A protein surface that mixes exposed aromatic rings, backbone groups and charged side chains poses a chemical problem: a binder has to cover the greasy parts while compensating every polar group it strips of water. Here that surface belonged to the C2 DOCK-type domain of human Dedicator of cytokinesis protein 4, and the binder was a 65-residue miniprotein. All structures and binding effects were predicted by a model, and experiments might show otherwise.

Target sequence: RNDLYITIERGEFEKGGKSVARNVEVTMFIVDSSGQTLKDFISFGSGEPPASEYHSFVLYHNNSPRWSELLKLPIPVDKFRGAHIRFEFRHCSTKEKGEKKLFGFSFVPLMQEDGRTLPDGTHELIVHKCEENTNLQDTTRYLKLPFSKGIFLGNNNQAMKATKESFCITSFLC

Starting binder: EPSEAEVRAAVRRMPPDQNTARIGGYRLAVQDYPDGRIRYALRPANDTSSSLDPWKELPADLRRQ

Computed backbone of the complex, before any changes:
Amino acid sequence: RNDLYITIERGEFEKGGKSVARNVEVTMFIVDSSGQTLKDFISFGSGEPPASEYHSFVLYHNNSPRWSELLKLPIPVDKFRGAHIRFEFRHCSTKEKGEKKLFGFSFVPLMQEDGRTLPDGTHELIVHKCEENTNLQDTTRYLKLPFSKGIFLGNNNQAMKATKESFCITSFLC
Amino acid sequence: EPSEAEVRAAVRRMPPDQNTARIGGYRLAVQDYPDGRIRYALRPANDTSSSLDPWKELPADLRRQ
């Protein structure tokens, strides 16, 4: 039986109006074709019960955080059609008792338009800037946007490759 | 919860550019500071709590290799 492995590699984020670097938390959700979050498909591979969300460590004062954290996603292949992974990026305040402000997101479809699964390898995803009150639960607002800066989307991403911000994952379907 | 000795062993095994590792059912994160201090945090593997990680000092006699 095949499992999808995702490594949360690293991000490159612009300063968010502070004079110093960000404290970034990445949260990850698996979203089905109806826009609903799939539950219990995120595993760290140590025998623990699977989770519905991934929450990264916050590497303080770091605009280029590197987590390199491997996740196992035992998603049945019949759920891949129309599904995607969403990554949300929050700045975490050290002064305000756990206050976290959404500033961006990335996403990656699990199946390409031609019906192939997401290719194995490293994907450099576009960081879409958003406001802290943006409703990401309405997936129709973002699914038509480009998701990758790389060759995967062809040459229409040349302007996006010039931007400094990115979020990198590695995928491997076993 | 992993002991400080288990954390030291894990950090010693980590490549210099790696900031996370696994110890049993726990996730470990390490941050290096310019002055050579090392801090670490532990979380249960599937803990989704919203609290910031409680970082602890790891004495400076440990070198990351």

Each design was made by editing the best binder so far, called the reference, and was compared with it.

The predicted effect of R8I/N19Q/A45Y was slightly positive, and this design became the reference. Loop residue A45 had rested against target F44 and E48, and the larger tyrosine also reached target S46. N19 had hydrogen-bonded to the backbone of target R66, whereas Q19 lay against target L59. Helix position 8 made no lasting contact. No single edit could be credited.

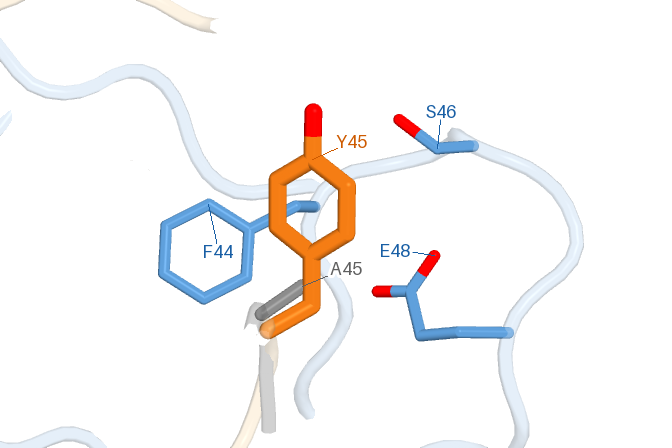
A45Y, with the old side chain in gray, the new one in orange, and target F44, S46 and E48 in blue. These views use one predicted model apiece and draw its polar contacts as dashes; the discussion ignores those that don't recur across predictions.

R27Y, on the second strand, was predicted to be deleterious. The arginine had touched target F44 and F57, bonded to the H55 backbone and paired with E69. Tyrosine met target F57, E69 and the L70 backbone but could not form the salt bridge, and binder R22 lost its hold on target F44 and L70.

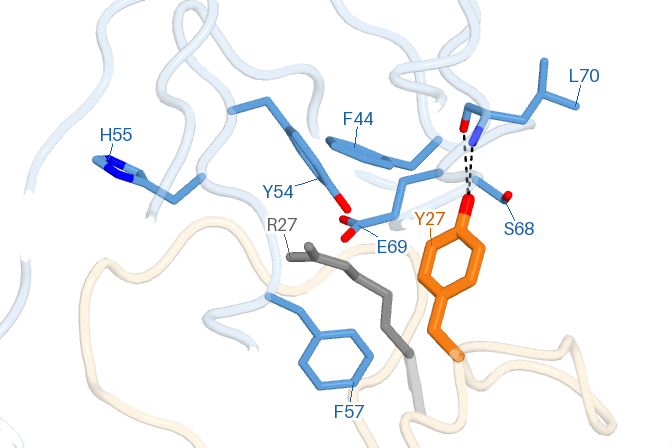
R27Y among target F44, H55, F57, E69 and L70.

I38L/R39E/Y45A was predicted to be neutral and was not kept. Returning to alanine gave up the contact with target S46, while third-strand positions 38 and 39 had little to do with the target. Binder R22 gained a salt bridge to target E48, so small effects may have cancelled.

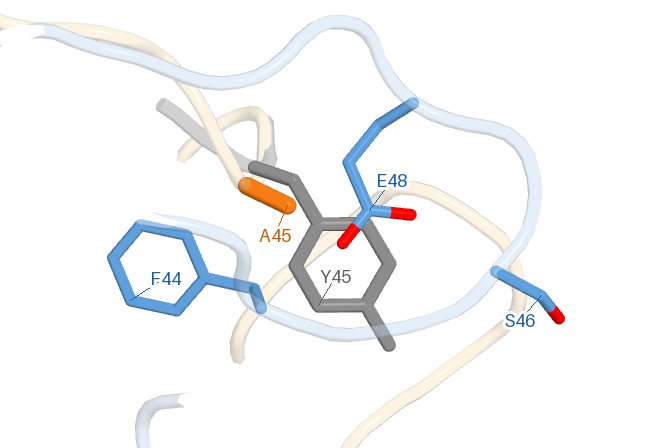
Y45A beside target F44, S46 and E48.

For D17T/Q19N/T20Q/N46Y, the predicted effect was strongly negative. Loop residue N46 had hydrogen-bonded to target E48 and the P49 backbone, whereas tyrosine only grazed E48. Q20 kept threonine's bond to the target W67 backbone, N19 bonded to that of R66, and position 17 stayed peripheral. Binder R22 and R27 both stopped packing against target F44, a plausible cost that could not be traced to one edit.

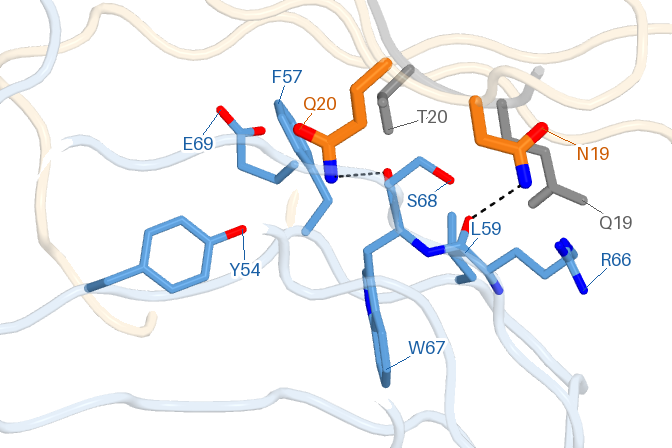
T20Q and Q19N near target F57, L59, R66, W67 and E69.

A41Y, on the third strand, was predicted to be deleterious. Alanine and tyrosine both touched target F57, but binder R22 lost contacts with target F44 and L70. The ring may have been too bulky to leave the sheet seated as before.

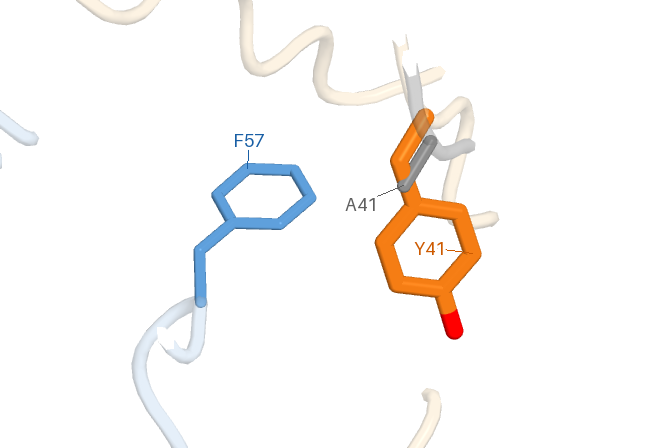
A41Y against target F57.

The predicted effect of A41M was also negative. Methionine still met target F57, while binder D53 came away from that ring and T48 from target H55. That a flexible chain fared poorly too suggested limited room at position 41.

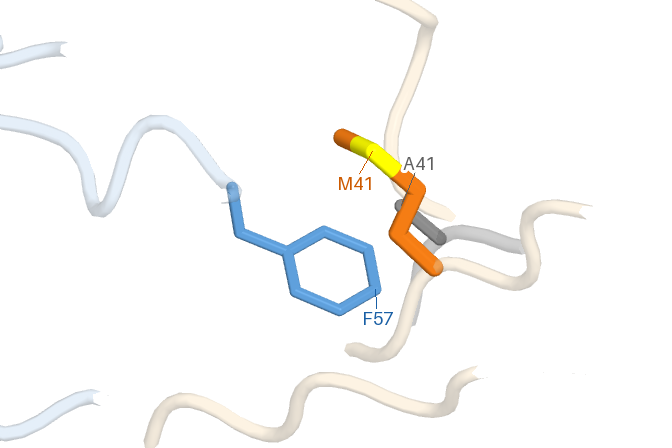
A41M against target F57.

T20M, on the first strand, came out neutral in the prediction and was set aside. Methionine lost threonine's hydrogen bond to the target W67 backbone, kept the packing against W67 and E69, and reached F57. The added nonpolar contact may have paid for the missing bond.

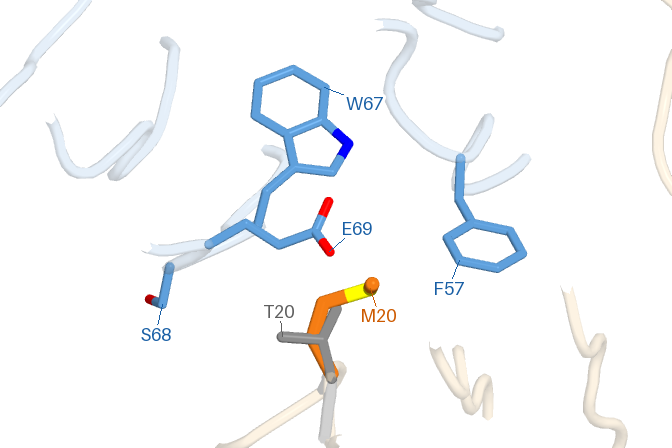
T20M among target F57, W67 and E69.

R13A/Q18E/Q19N/N46S had a negative predicted effect. Serine only brushed target P49, without the hydrogen bonds of binder N46, and position 19 exchanged contact with target L59 for a bond to the R66 backbone. Positions 13 and 18 made little or no contact, leaving 19 and 46 as the likelier causes.

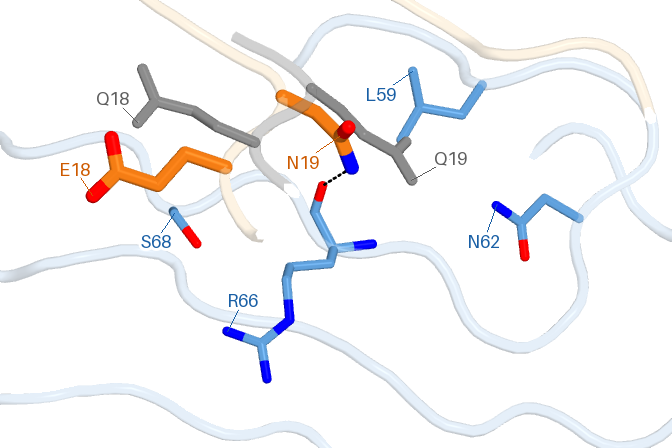
Q19N and Q18E near target L59, R66 and S68.

The loop edit S50Q was predicted to be neutral, so the reference stood. Both residues bonded to target K100 through their own backbone, which probably made the side chain matter little in this setting.

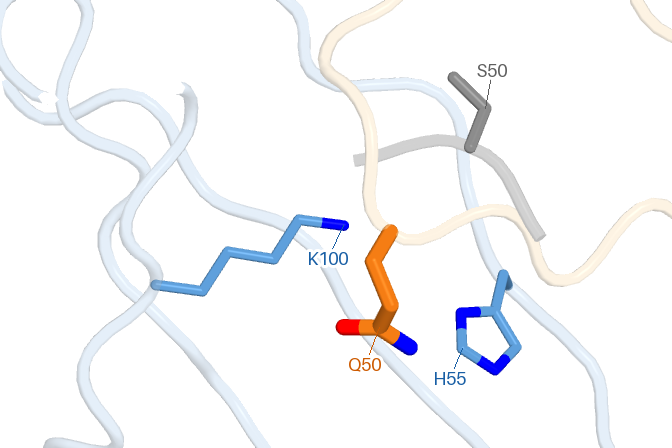
S50Q beside target H55 and K100.

N46G was predicted to be slightly beneficial and was carried forward. Glycine gave up the bonds to target E48 and P49 and the packing against A51, while the backbone of binder T48 gained a bond to target H55. The contacts alone hardly explained the gain; perhaps glycine let the loop adopt a shape less accessible to other residues.

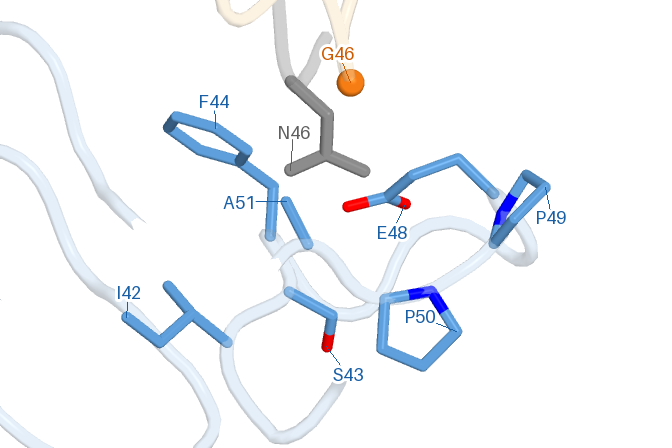
N46G near target F44, E48, P49 and A51.

With A10V/S49D/P54V/E57P, the predicted effect was positive, giving a new reference. Loop residue S49 had only skimmed target H55, whereas aspartate formed a salt bridge with target K100. Binder R43 also gained bonds to the backbone of target H55 and S56. The charge pair was the most visible explanation, but the other three edits, though out of steady contact, could have shaped the binder.

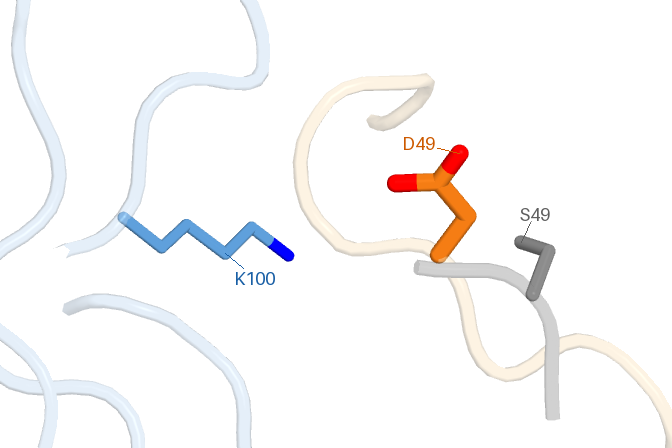
S49D beside target K100.

Q31I, on the second strand, had a slightly positive predicted effect and joined the reference. Glutamine had touched target L59 and bonded to the Y60 backbone. Isoleucine lay against both residues, and binder W55 gained contact with target F57 and Y60. A nonpolar side chain seemed to suit this hydrophobic patch.

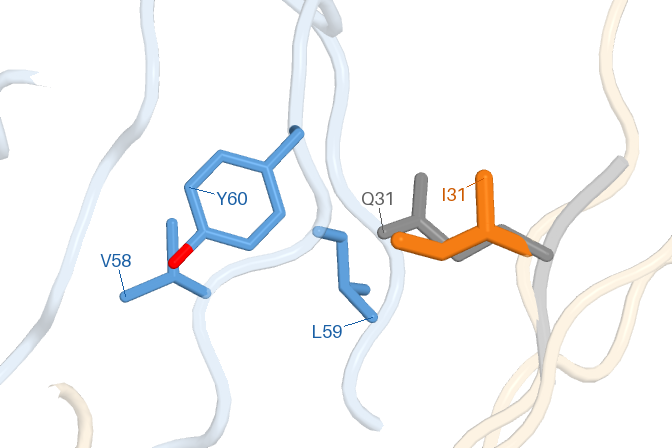
Q31I against target V58, L59 and Y60.

A29V, on the same strand, was predicted to be strongly deleterious. Either residue touched target F57, but with valine, binder Q19 lost its contacts with target L59, N62 and R66. In so close a fit, two extra methyl groups may have been enough to shift the binder.

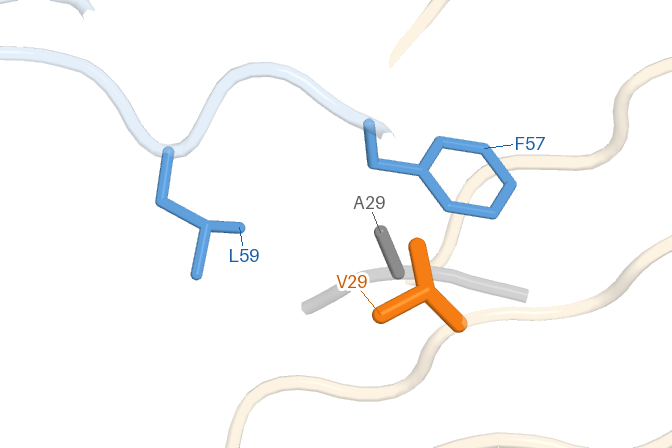
A29V near target F57 and L59.

R27Y was tried again in the updated reference, and its predicted effect was strongly negative. Tyrosine nestled among target F44, Y54 and F57 but lacked arginine's E69 salt bridge and H55 backbone bond, and binder R22 again let go of target F44. Aromatic packing apparently could not replace that polar network.

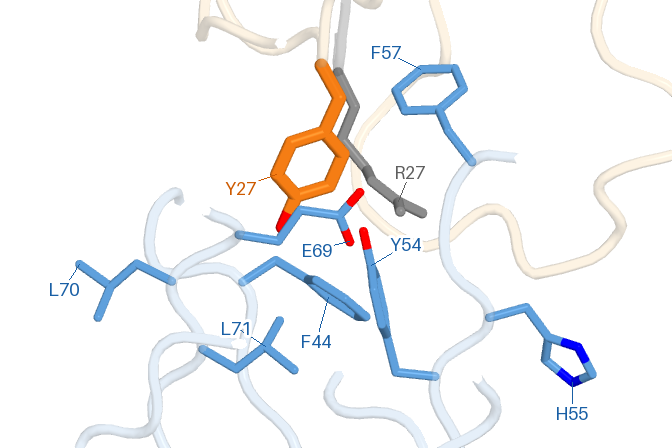
R27Y among target F44, Y54, H55, F57 and E69.

D17L/R22M/S50N was predicted to be highly deleterious. On the first strand, methionine stayed against target F44 but lost arginine's bonds to the F44 and L70 backbone. Binder S50, by now bonded to target E25 and K100, gave way to an asparagine resting on target V58. L17 made no lasting contact, and nearby Q19 lost its partners. Any of these losses could have contributed.

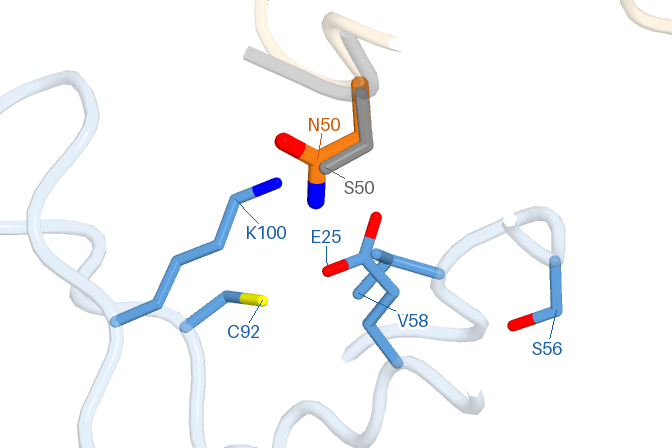
S50N near target E25, V58 and K100.

Q19H was predicted to be neutral and was not adopted. Histidine leaned on target R66, replacing glutamine's contact with L59 and its bonds to N62 and the R66 backbone. New links from the binder D17 backbone to target R66, and from binder R22 to target E69, may have compensated.

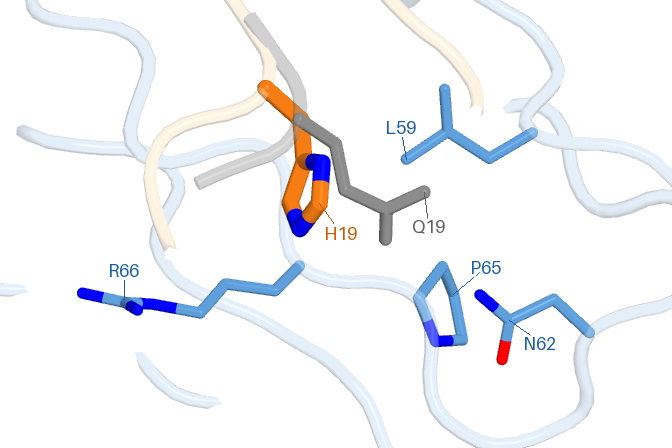
Q19H among target L59, N62 and R66.

The predicted effect of Q19V/R22L/L28F was negative. Valine touched target L59, R66 and W67, and L22 touched target F44, but neither could make the side-chain hydrogen bonds of its predecessor. Second-strand position 28 scarcely reached target F57 either way. Lost polar bonds were a likely cause, though the edits were not separated.

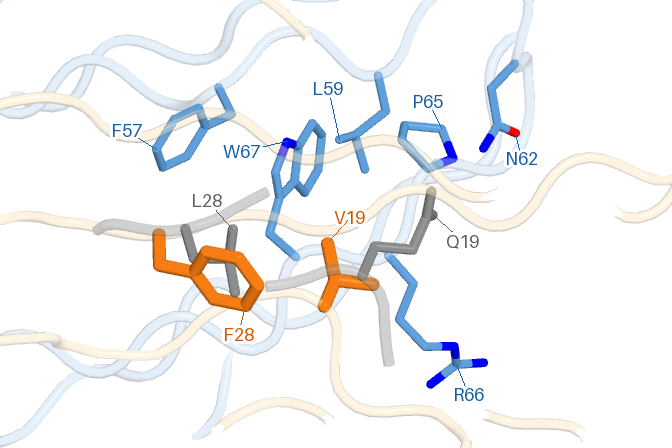
Q19V and L28F near target F57, L59, N62, R66 and W67.

The best design overall was the reference established by Q31I, carrying R8I/A10V/N19Q/Q31I/A45Y/N46G/S49D/P54V/E57P. Together these edits were predicted to be strongly beneficial relative to the start, and the interface was modelled with confidence.

Final binder: EPSEAEVIAVVRRMPPDQQTARIGGYRLAVIDYPDGRIRYALRPYGDTDSSLDVWKPLPADLRRQ

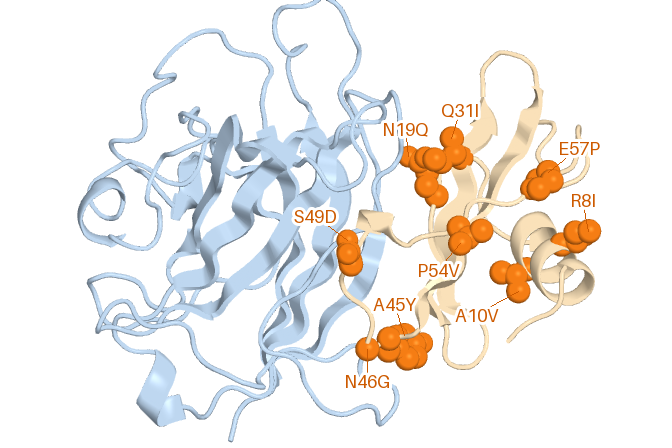
The whole final complex, with the target in pale blue, the binder in pale orange, and side chains that differ from the start as orange spheres.

The predictions favored a binder that covered target F44 and F57 while satisfying the backbone around them. Arginine suited that job, with a long chain for packing and a tip that donates hydrogen bonds: binder R22 engaged target F44 and L70, R27 linked both rings to target H55 and E69, and R43 joined target F57 to the H55 and S56 backbone. Facing target F57, alanine was preferred at binder positions 29 and 41.

Around this core, the predictions slightly favored isoleucine at 31 against target L59 and Y60, and glycine at loop position 46. Binder Y45 over target F44, S46 and E48, and D49 opposite target K100, belonged to favored combinations but were never tested alone. Binder positions 19, 20 and 50 each tolerated a substitution. The things to avoid were extra bulk at 29 or 41, tyrosine in place of R27 and, less certainly because other edits accompanied it, a nonpolar replacement for R22.